# Mutating a nanobody against a DUF6630 family protein

Target, a DUF6630 family protein from Metabacillus fastidiosus: MDLYSKIIKEKIFSVKEAEEAFDYLNDNYYVAYIDWKLDFEDVVYNLNLLLHKLGYEQLELRDNDDLLGEEAIEYIAKYINNENWECISIDVDTDGLYIGIVNLRHIEELEKAVEQLGYKLYRY

Starting nanobody, numbered sequentially along the chain: QVQLVESGGALVQPGGSLRLSCAASGFTTNDYHSRWYRQAPGKEREWVAGMVASTRRTSYEDSVKGRFTISRDDARNTVYLQMNSLKPEDTAVYYCNVIGDDNYWGQGTQVTVSS

Predicted complex (target, then binder):
Amino acid sequence: MDLYSKIIKEKIFSVKEAEEAFDYLNDNYYVAYIDWKLDFEDVVYNLNLLLHKLGYEQLELRDNDDLLGEEAIEYIAKYINNENWECISIDVDTDGLYIGIVNLRHIEELEKAVEQLGYKLYRY
Amino acid sequence: QVQLVESGGALVQPGGSLRLSCAASGFTTNDYHSRWYRQAPGKEREWVAGMVASTRRTSYEDSVKGRFTISRDDARNTVYLQMNSLKPEDTAVYYCNVIGDDNYWGQGTQVTVSS
């Protein structure tokens, strides 16, 4: 079960209020909330929780304490992204982002659905 | 020669506005994250605003949110900080920082907000 299935197939935003839906997705490692000031090591840790949920290999990256929040995500995404999946974020107009890892074949449909909810999806 | 040069710092009254510029030469900043820091006398340097290179998404320290805006002009290779509704506590030396494969800092520009 992945983020695409929760949003598109199970229609989580149709059966839950937005805040409750994001809390559920975050609590179950479909997304990770990344604050703008979160340091690099903690961003790697949170993205590894998502990778673990999906059954993917964990990242072992040298610390880069110059990079914070979304800057770190942009850097780390280069090690996650491939021909099958891509790191994305959903901006809900807060001080941070909800990060997910999604299959490339689904990303356009997911982006449209997220934007119809009034949020912005960023690709890395 | 690689260089970042800040300009636009001035003495201004509370409630006033300033625009800081950070002109880069010797390299292109397009693929670098852009940041503004400030340092008040006797205090640690603090992060003020940032812009992510790939997404251009911006973020701000709580005390300046809604008053300050980071932007850039790629054709001029320049990063800006628009500062509105200035307060005495905004008094500091403001530093431009760009970071990617390398980490570059400017020399700073003094902003003083005083009656």

All structures and outcomes here were computed, and none has been confirmed by experiment.

## Valine 52 to threonine

The binder's Val52, in CDR2, rested against target Glu70. With threonine there, predicted recognition of the target continued essentially unaltered, so the starting design remained the parent, the best design so far. Thr52 kept that contact and hydrogen-bonded to target Glu74, as did binder Thr55, while binder Arg57 lost a hydrogen bond to the target's Gly96 backbone. Gains and losses may have cancelled.

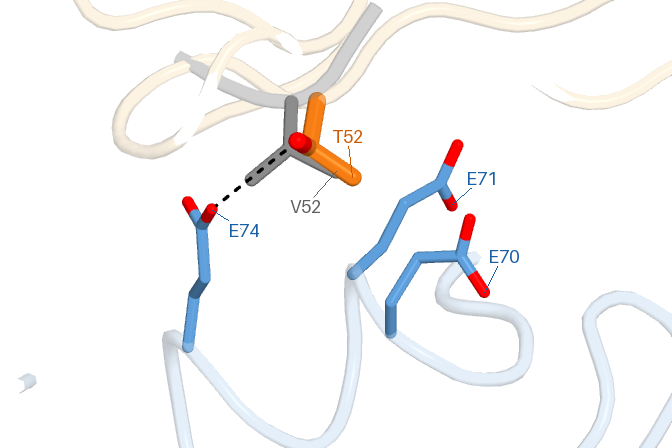
Valine 52 (gray) to threonine (orange), with target Glu70, Glu71 and Glu74 in blue. Here and below, any dashes link polar atoms that lie close in one sampled model; the description keeps to bonds found in a majority of the models.

## Threonine 55 to valine, arginine 57 to leucine

In CDR2, Thr55 hydrogen-bonded to target Glu70 and lay against Tyr122 and Tyr124. The binder's Arg57 formed salt bridges with target Glu70 and Asp91 and also met Gly96, Leu97 and Tyr122. Computed binding was far weaker, and the parent stayed. The mutant could not be placed reliably on the target. Both mutations removed polar groups from an acidic site, but their effects could not be separated.

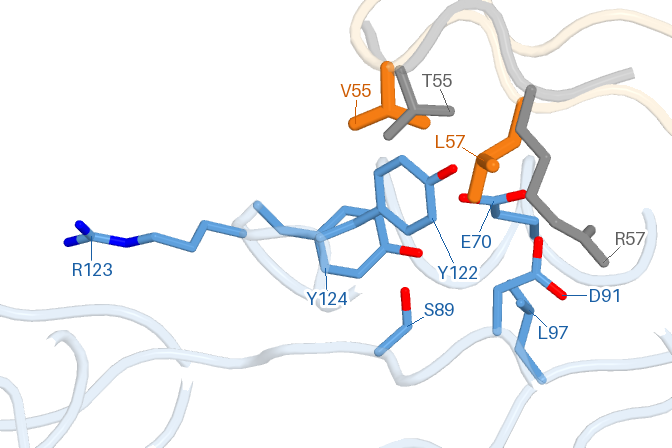
Threonine 55 to valine and arginine 57 to leucine, with target Glu70, Asp91, Tyr122 and Tyr124.

## Serine 34 to threonine, serine 54 to asparagine

The binder's Ser34, in CDR1, had no lasting target contact, while Ser54, in CDR2, hydrogen-bonded to target Glu74. Carrying both mutations, the binder was predicted to attach more firmly and became the parent. Thr34 stayed out of the interface, and Asn54 kept serine's contacts. Binder Val52 and Thr55 gained contacts with target Glu74, though Arg57 lost its bond to target Gly96. The loop may have settled better around Glu74, but neither mutation could be credited alone.

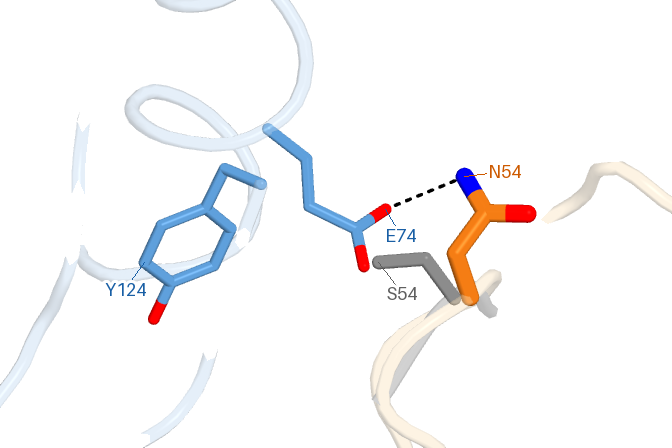
Serine 54 to asparagine, with target Glu74 and Tyr124.

## Arginine 57 to leucine

The parent's Arg57 still bridged target Glu70 and Asp91 and lay against Leu97 and Tyr122. With leucine alone, predicted recognition deteriorated sharply, and the mutation was dropped. No dependable binding arrangement emerged. Leucine is shorter and uncharged, so it probably left both carboxylates without a partner. This mutation could by itself account for the earlier result with Val55.

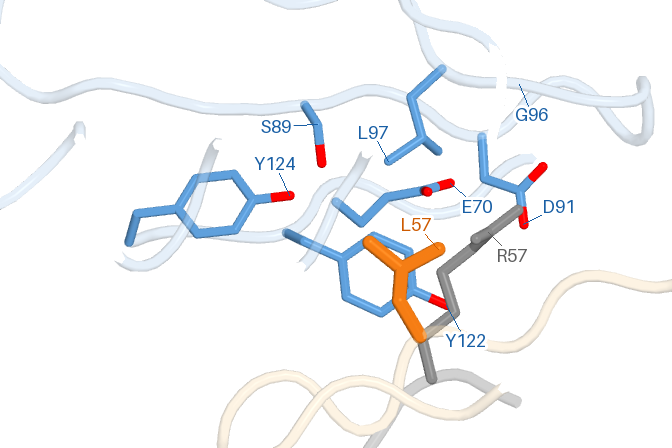
Arginine 57 to leucine, with target Glu70, Asp91, Leu97 and Tyr122.

## Arginine 57 to lysine, asparagine 103 to leucine

Binder Arg57 paired with target Glu70 and Asp91, and Asn103, in CDR3, hydrogen-bonded to target Asp66. The calculation gave weaker binding, so the parent was kept. Lys57 retained only the Asp91 salt bridge, and Leu103 merely grazed Asp66. Either loss could have been responsible: lysine spreads its charge less widely than arginine, and leucine's side chain cannot hydrogen-bond.

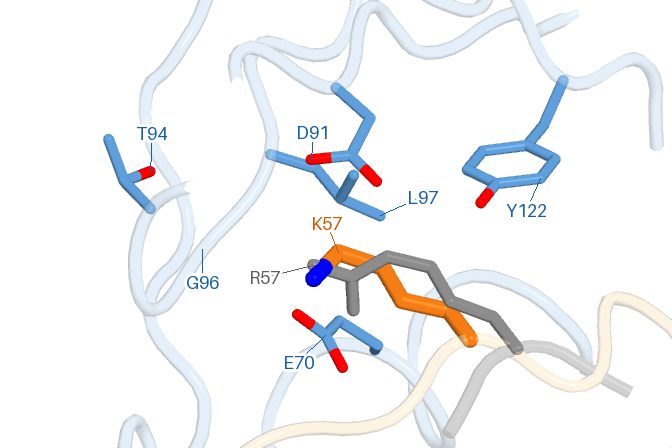
Arginine 57 to lysine, with target Glu70, Asp91, Leu97 and Tyr122.

## Threonine 55 to isoleucine

Binder Thr55 hydrogen-bonded to target Glu70 and, through its backbone, to Glu74, while touching Tyr122 and Tyr124. Carrying isoleucine, the binder was expected to attach about as firmly, and threonine stayed. Ile55 lost the Glu70 bond but kept the rest. A branched side chain against the tyrosines therefore seemed sufficient, even without a hydroxyl.

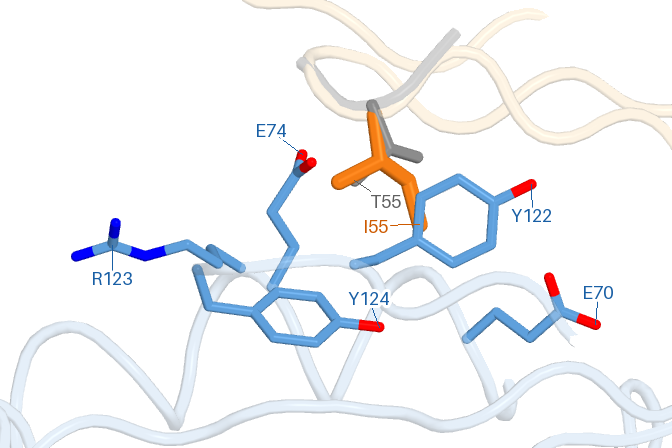
Threonine 55 to isoleucine, with target Glu70, Glu74, Tyr122 and Tyr124.

## Arginine 57 to lysine, isoleucine 99 to glutamine

Binder Arg57 bridged target Glu70 and Asp91, while Ile99, in CDR3, only brushed target Asp66, Leu67 and Glu71. Modelled recognition was about the same, leaving the parent in place. Lys57 now paired with Glu70 and hydrogen-bonded to the target's Thr94 backbone, and Gln99 leaned on Asp66. Binder Ser59 gained contacts with target Trp36 and Glu70, while Thr55 lost its Glu70 bond. Lysine's charge apparently sufficed here, although Gln99 may have offset a cost.

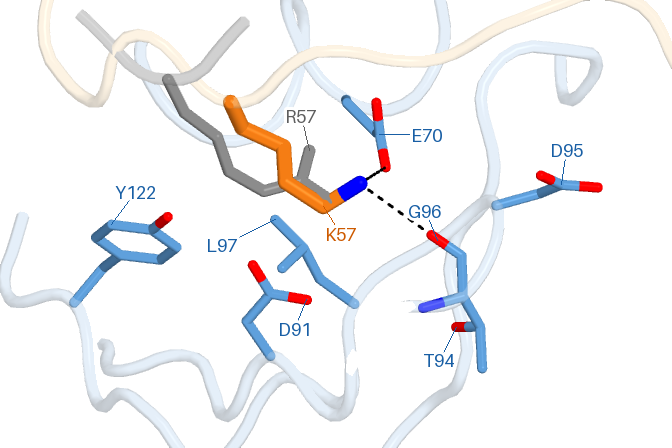
Arginine 57 to lysine, with target Glu70, Asp91, Thr94 and Leu97.

## Histidine 33 to asparagine, valine 52 to threonine

The binder's His33, in CDR1, touched target Glu71, and Val52 touched target Glu70 and Glu74. Computed binding weakened, and neither mutation was kept. Asn33 still met Glu71, and binder residues 52, 53 and 55 gained hydrogen bonds to Glu74. However, binder Asn54 lost one, and Thr55 left target Tyr122. Since Thr52 alone had been neutral in the starting design, Asn33 or the combination was the likelier cause.

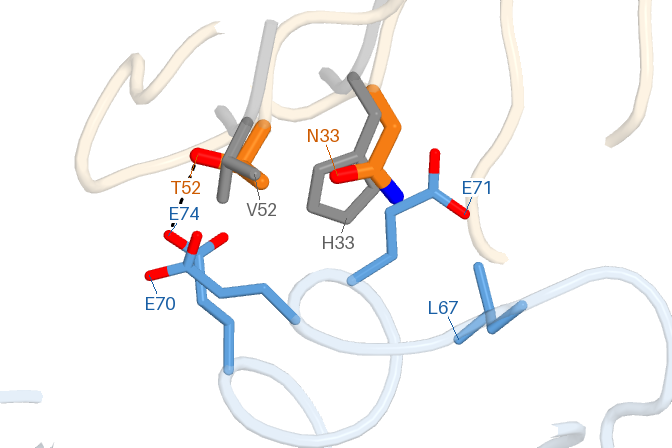
Histidine 33 to asparagine and valine 52 to threonine, with target Leu67, Glu70, Glu71 and Glu74.

## Aspartate 102 to glycine

The binder's Asp102, in CDR3, sat near the similarly charged target Asp66. With glycine, the binder was predicted to hold on more firmly, and this mutant became the parent. Gly102 made no persistent target contact. The gain probably came from removing repulsion, though glycine may also have relaxed the loop.

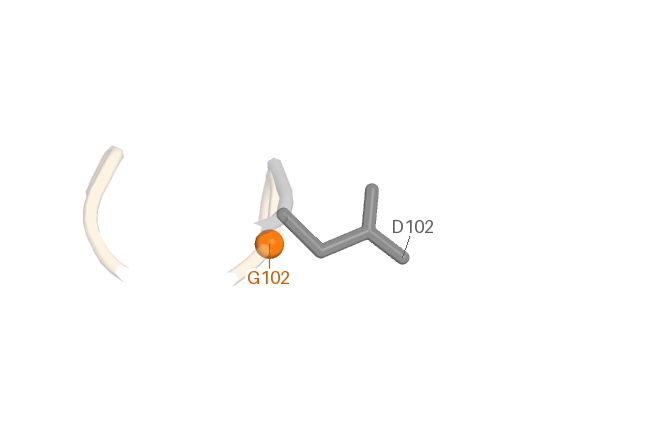
Aspartate 102 to glycine, with no target residue close enough to be drawn.

## Arginine 35 to glutamine

In CDR1, Arg35 formed a salt bridge with target Glu71 and hydrogen-bonded to the target's Asp66 backbone. With glutamine, predicted recognition deteriorated greatly, and arginine stayed. The mutant's position on the target was uncertain. Glutamine can donate hydrogen bonds but lacks arginine's reach and charge, which this site apparently needed.

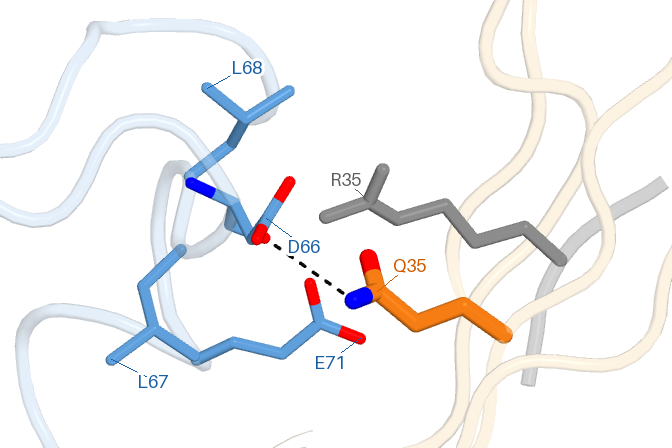
Arginine 35 to glutamine, with target Asp66, Leu67, Leu68 and Glu71.

## Serine 59 to threonine

The binder's Ser59, in CDR2, just skimmed target Trp36. Binding was computed to be tighter with threonine, making this mutant the parent. Thr59 lightly touched target Trp36 and Asp95, contacts too faint to explain the gain. Its branched side chain may have steadied the binder's own strand.

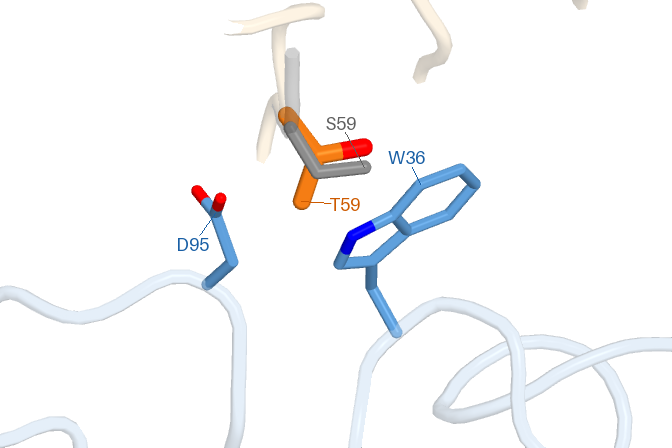
Serine 59 to threonine, with target Trp36 and Asp95.

## Threonine 55 to alanine

Binder Thr55 contacted target Glu70, Glu74, Tyr122 and Tyr124. Carrying alanine, the binder was expected to attach far less firmly, so the parent stood. Ala55 kept Glu74 and Tyr124 but lost the Glu70 hydrogen bond and the Tyr122 contact. Isoleucine had given up the same bond without a clear penalty, so lost bulk against Tyr122 was the likelier cause.

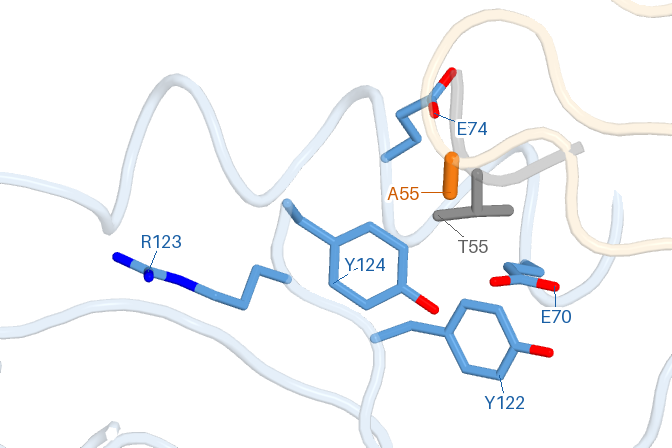
Threonine 55 to alanine, with target Glu70, Glu74, Tyr122 and Tyr124.

## Arginine 57 to glycine

In this parent, Arg57 bridged target Glu70 and Asp91, lay against Leu97 and Tyr122, and again hydrogen-bonded to the Gly96 backbone. Modelled recognition fell steeply with glycine, which was discarded. Gly57 kept only a faint contact with Glu70. Binder Thr59 pressed closer to target Trp36, but that apparently could not replace the lost charge and bulk.

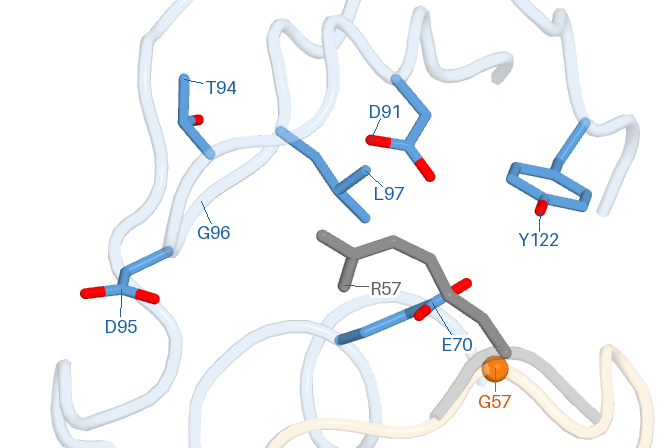
Arginine 57 to glycine, with target Glu70, Asp91, Gly96, Leu97 and Tyr122.

## Arginine 57 to tyrosine

Binder Arg57 offered both charge to target Glu70 and Asp91 and a long stem to Leu97 and Tyr122. Computed binding was far weaker with tyrosine, and arginine remained. Tyr57 still lay against target Glu70, Leu97 and Tyr122 but lost the salt bridges and the Gly96 bond. Filling the space seemed inadequate without positive charge.

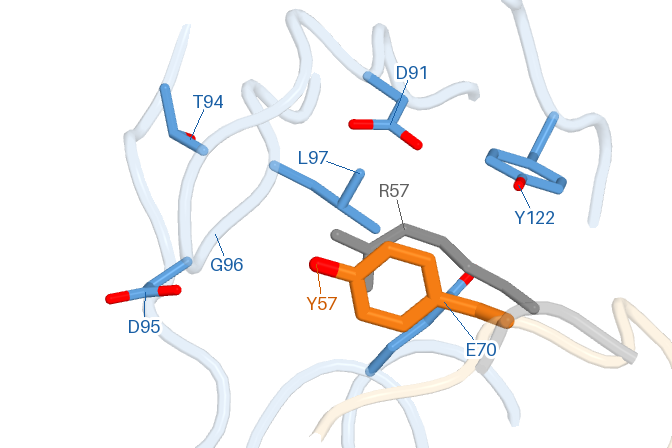
Arginine 57 to tyrosine, with target Glu70, Asp91, Leu97 and Tyr122.

## Asparagine 54 to isoleucine, arginine 57 to tyrosine

Binder Asn54 hydrogen-bonded to target Glu74 through side chain and backbone, while Arg57 held target Glu70 and Asp91. The double mutant was predicted to attach much less firmly and was set aside. Ile54 lost the side-chain bond, and Tyr57 again formed no salt bridges. Because Tyr57 alone caused a large drop, little could be inferred about Ile54.

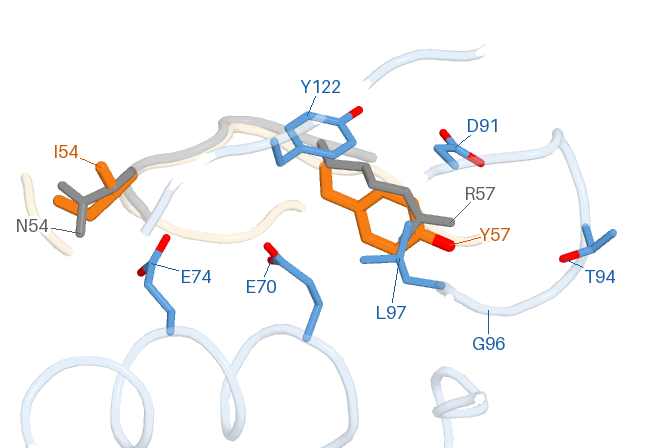
Asparagine 54 to isoleucine and arginine 57 to tyrosine, with target Glu70, Glu74, Asp91 and Tyr122.

## Threonine 59 to leucine

The binder's Thr59 made glancing contact with target Trp36 and Asp95. With leucine, predicted recognition continued much as before, and threonine was retained. Leu59 rested against Asp95 but no longer touched Trp36. This position seemed to accept somewhat more bulk than serine's, with no need for a hydroxyl.

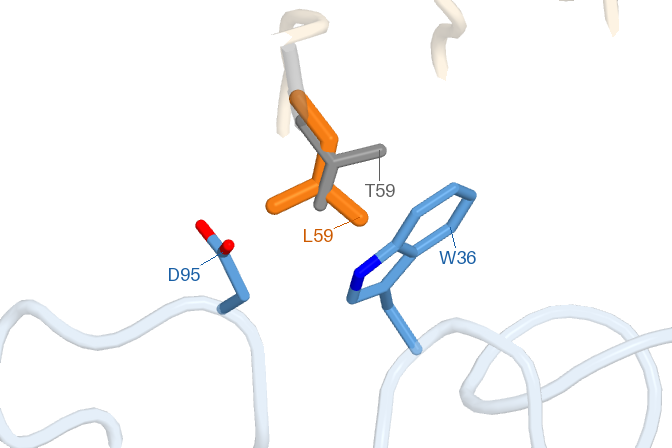
Threonine 59 to leucine, with target Trp36 and Asp95.

## Valine 52 to histidine, asparagine 54 to lysine

Binder Val52 lay against target Glu70 and Glu74, and Asn54 hydrogen-bonded to Glu74. The calculation indicated weaker binding, so the parent stayed. His52 hydrogen-bonded to Glu74 and the Glu70 backbone, but Lys54 only touched Glu74, forming no salt bridge. Binder residues 54 and 55 both lost their backbone bonds to that glutamate. Either larger side chain may have displaced the loop.

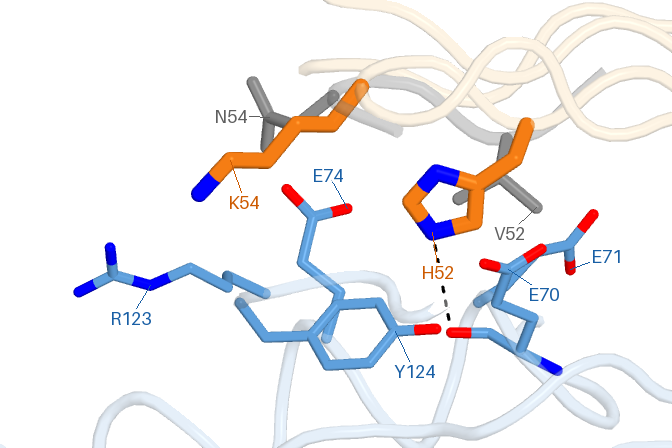
Valine 52 to histidine and asparagine 54 to lysine, with target Glu70, Glu71 and Glu74.

## Arginine 35 to tryptophan, asparagine 54 to histidine

Binder Arg35 held target Glu71 and the Asp66 backbone, while Asn54 held target Glu74. Carrying both mutations, the binder was expected to attach far less firmly, and neither was adopted. No trustworthy model of the complex resulted. Losing Arg35's charge was a plausible cause, as with glutamine, though His54 was never tested alone.

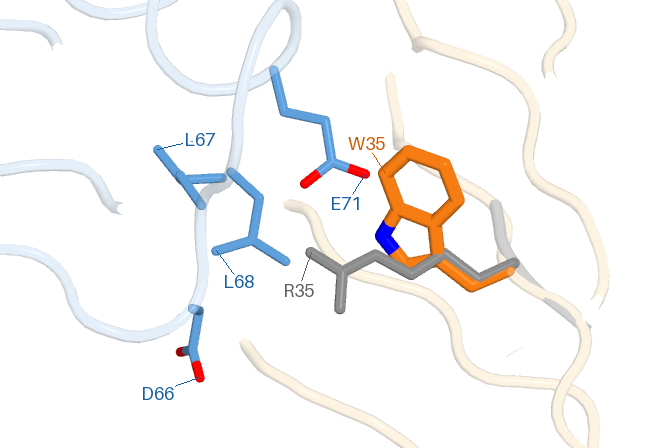
Arginine 35 to tryptophan, laid onto the parent's pose, with target Asp66, Leu67, Leu68 and Glu71.

## The resulting design

The best design combined serine 34 to threonine, serine 54 to asparagine, serine 59 to threonine and aspartate 102 to glycine. Its predicted binding was far better than the starting design's, with moderate confidence in the interface.

Final sequence: QVQLVESGGALVQPGGSLRLSCAASGFTTNDYHTRWYRQAPGKEREWVAGMVANTRRTTYEDSVKGRFTISRDDARNTVYLQMNSLKPEDTAVYYCNVIGDGNYWGQGTQVTVSS

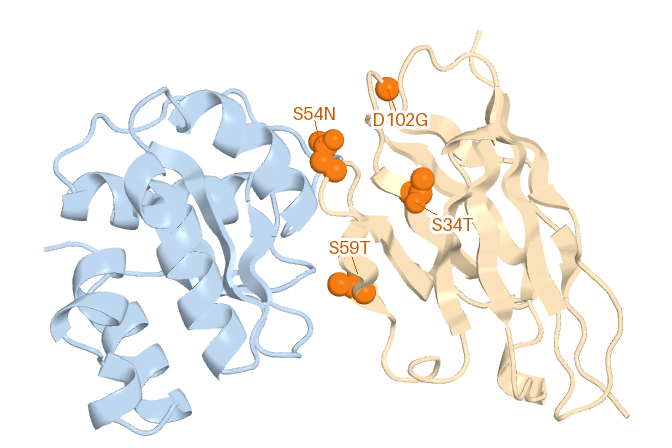
The final complex, with the target pale blue, the binder pale orange and the mutated side chains as orange spheres.

## What this target wants from a binder

The predictions favored well-placed positive charge against an acidic surface: binder Arg35 facing target Glu71, and Arg57 between target Glu70 and Asp91. Every mutant with an uncharged replacement at either position fared far worse, and lysine at 57 held level in only one pairing.

They also favored threonine or isoleucine at binder position 55, against target Tyr122 and Tyr124. Compact residues at binder positions 52 and 54 seemed to preserve CDR2's backbone hydrogen bonds to target Glu74, and threonine or leucine suited position 59. Binder His33 and Asn103 looked worth keeping, though each was changed only alongside another residue. Binder Trp47 against target Trp36 and binder Lys65 paired with target Asp95 went untested.

The modelling argued against removing either arginine's charge, shrinking position 55 to alanine, or leaving aspartate at binder position 102 beside target Asp66.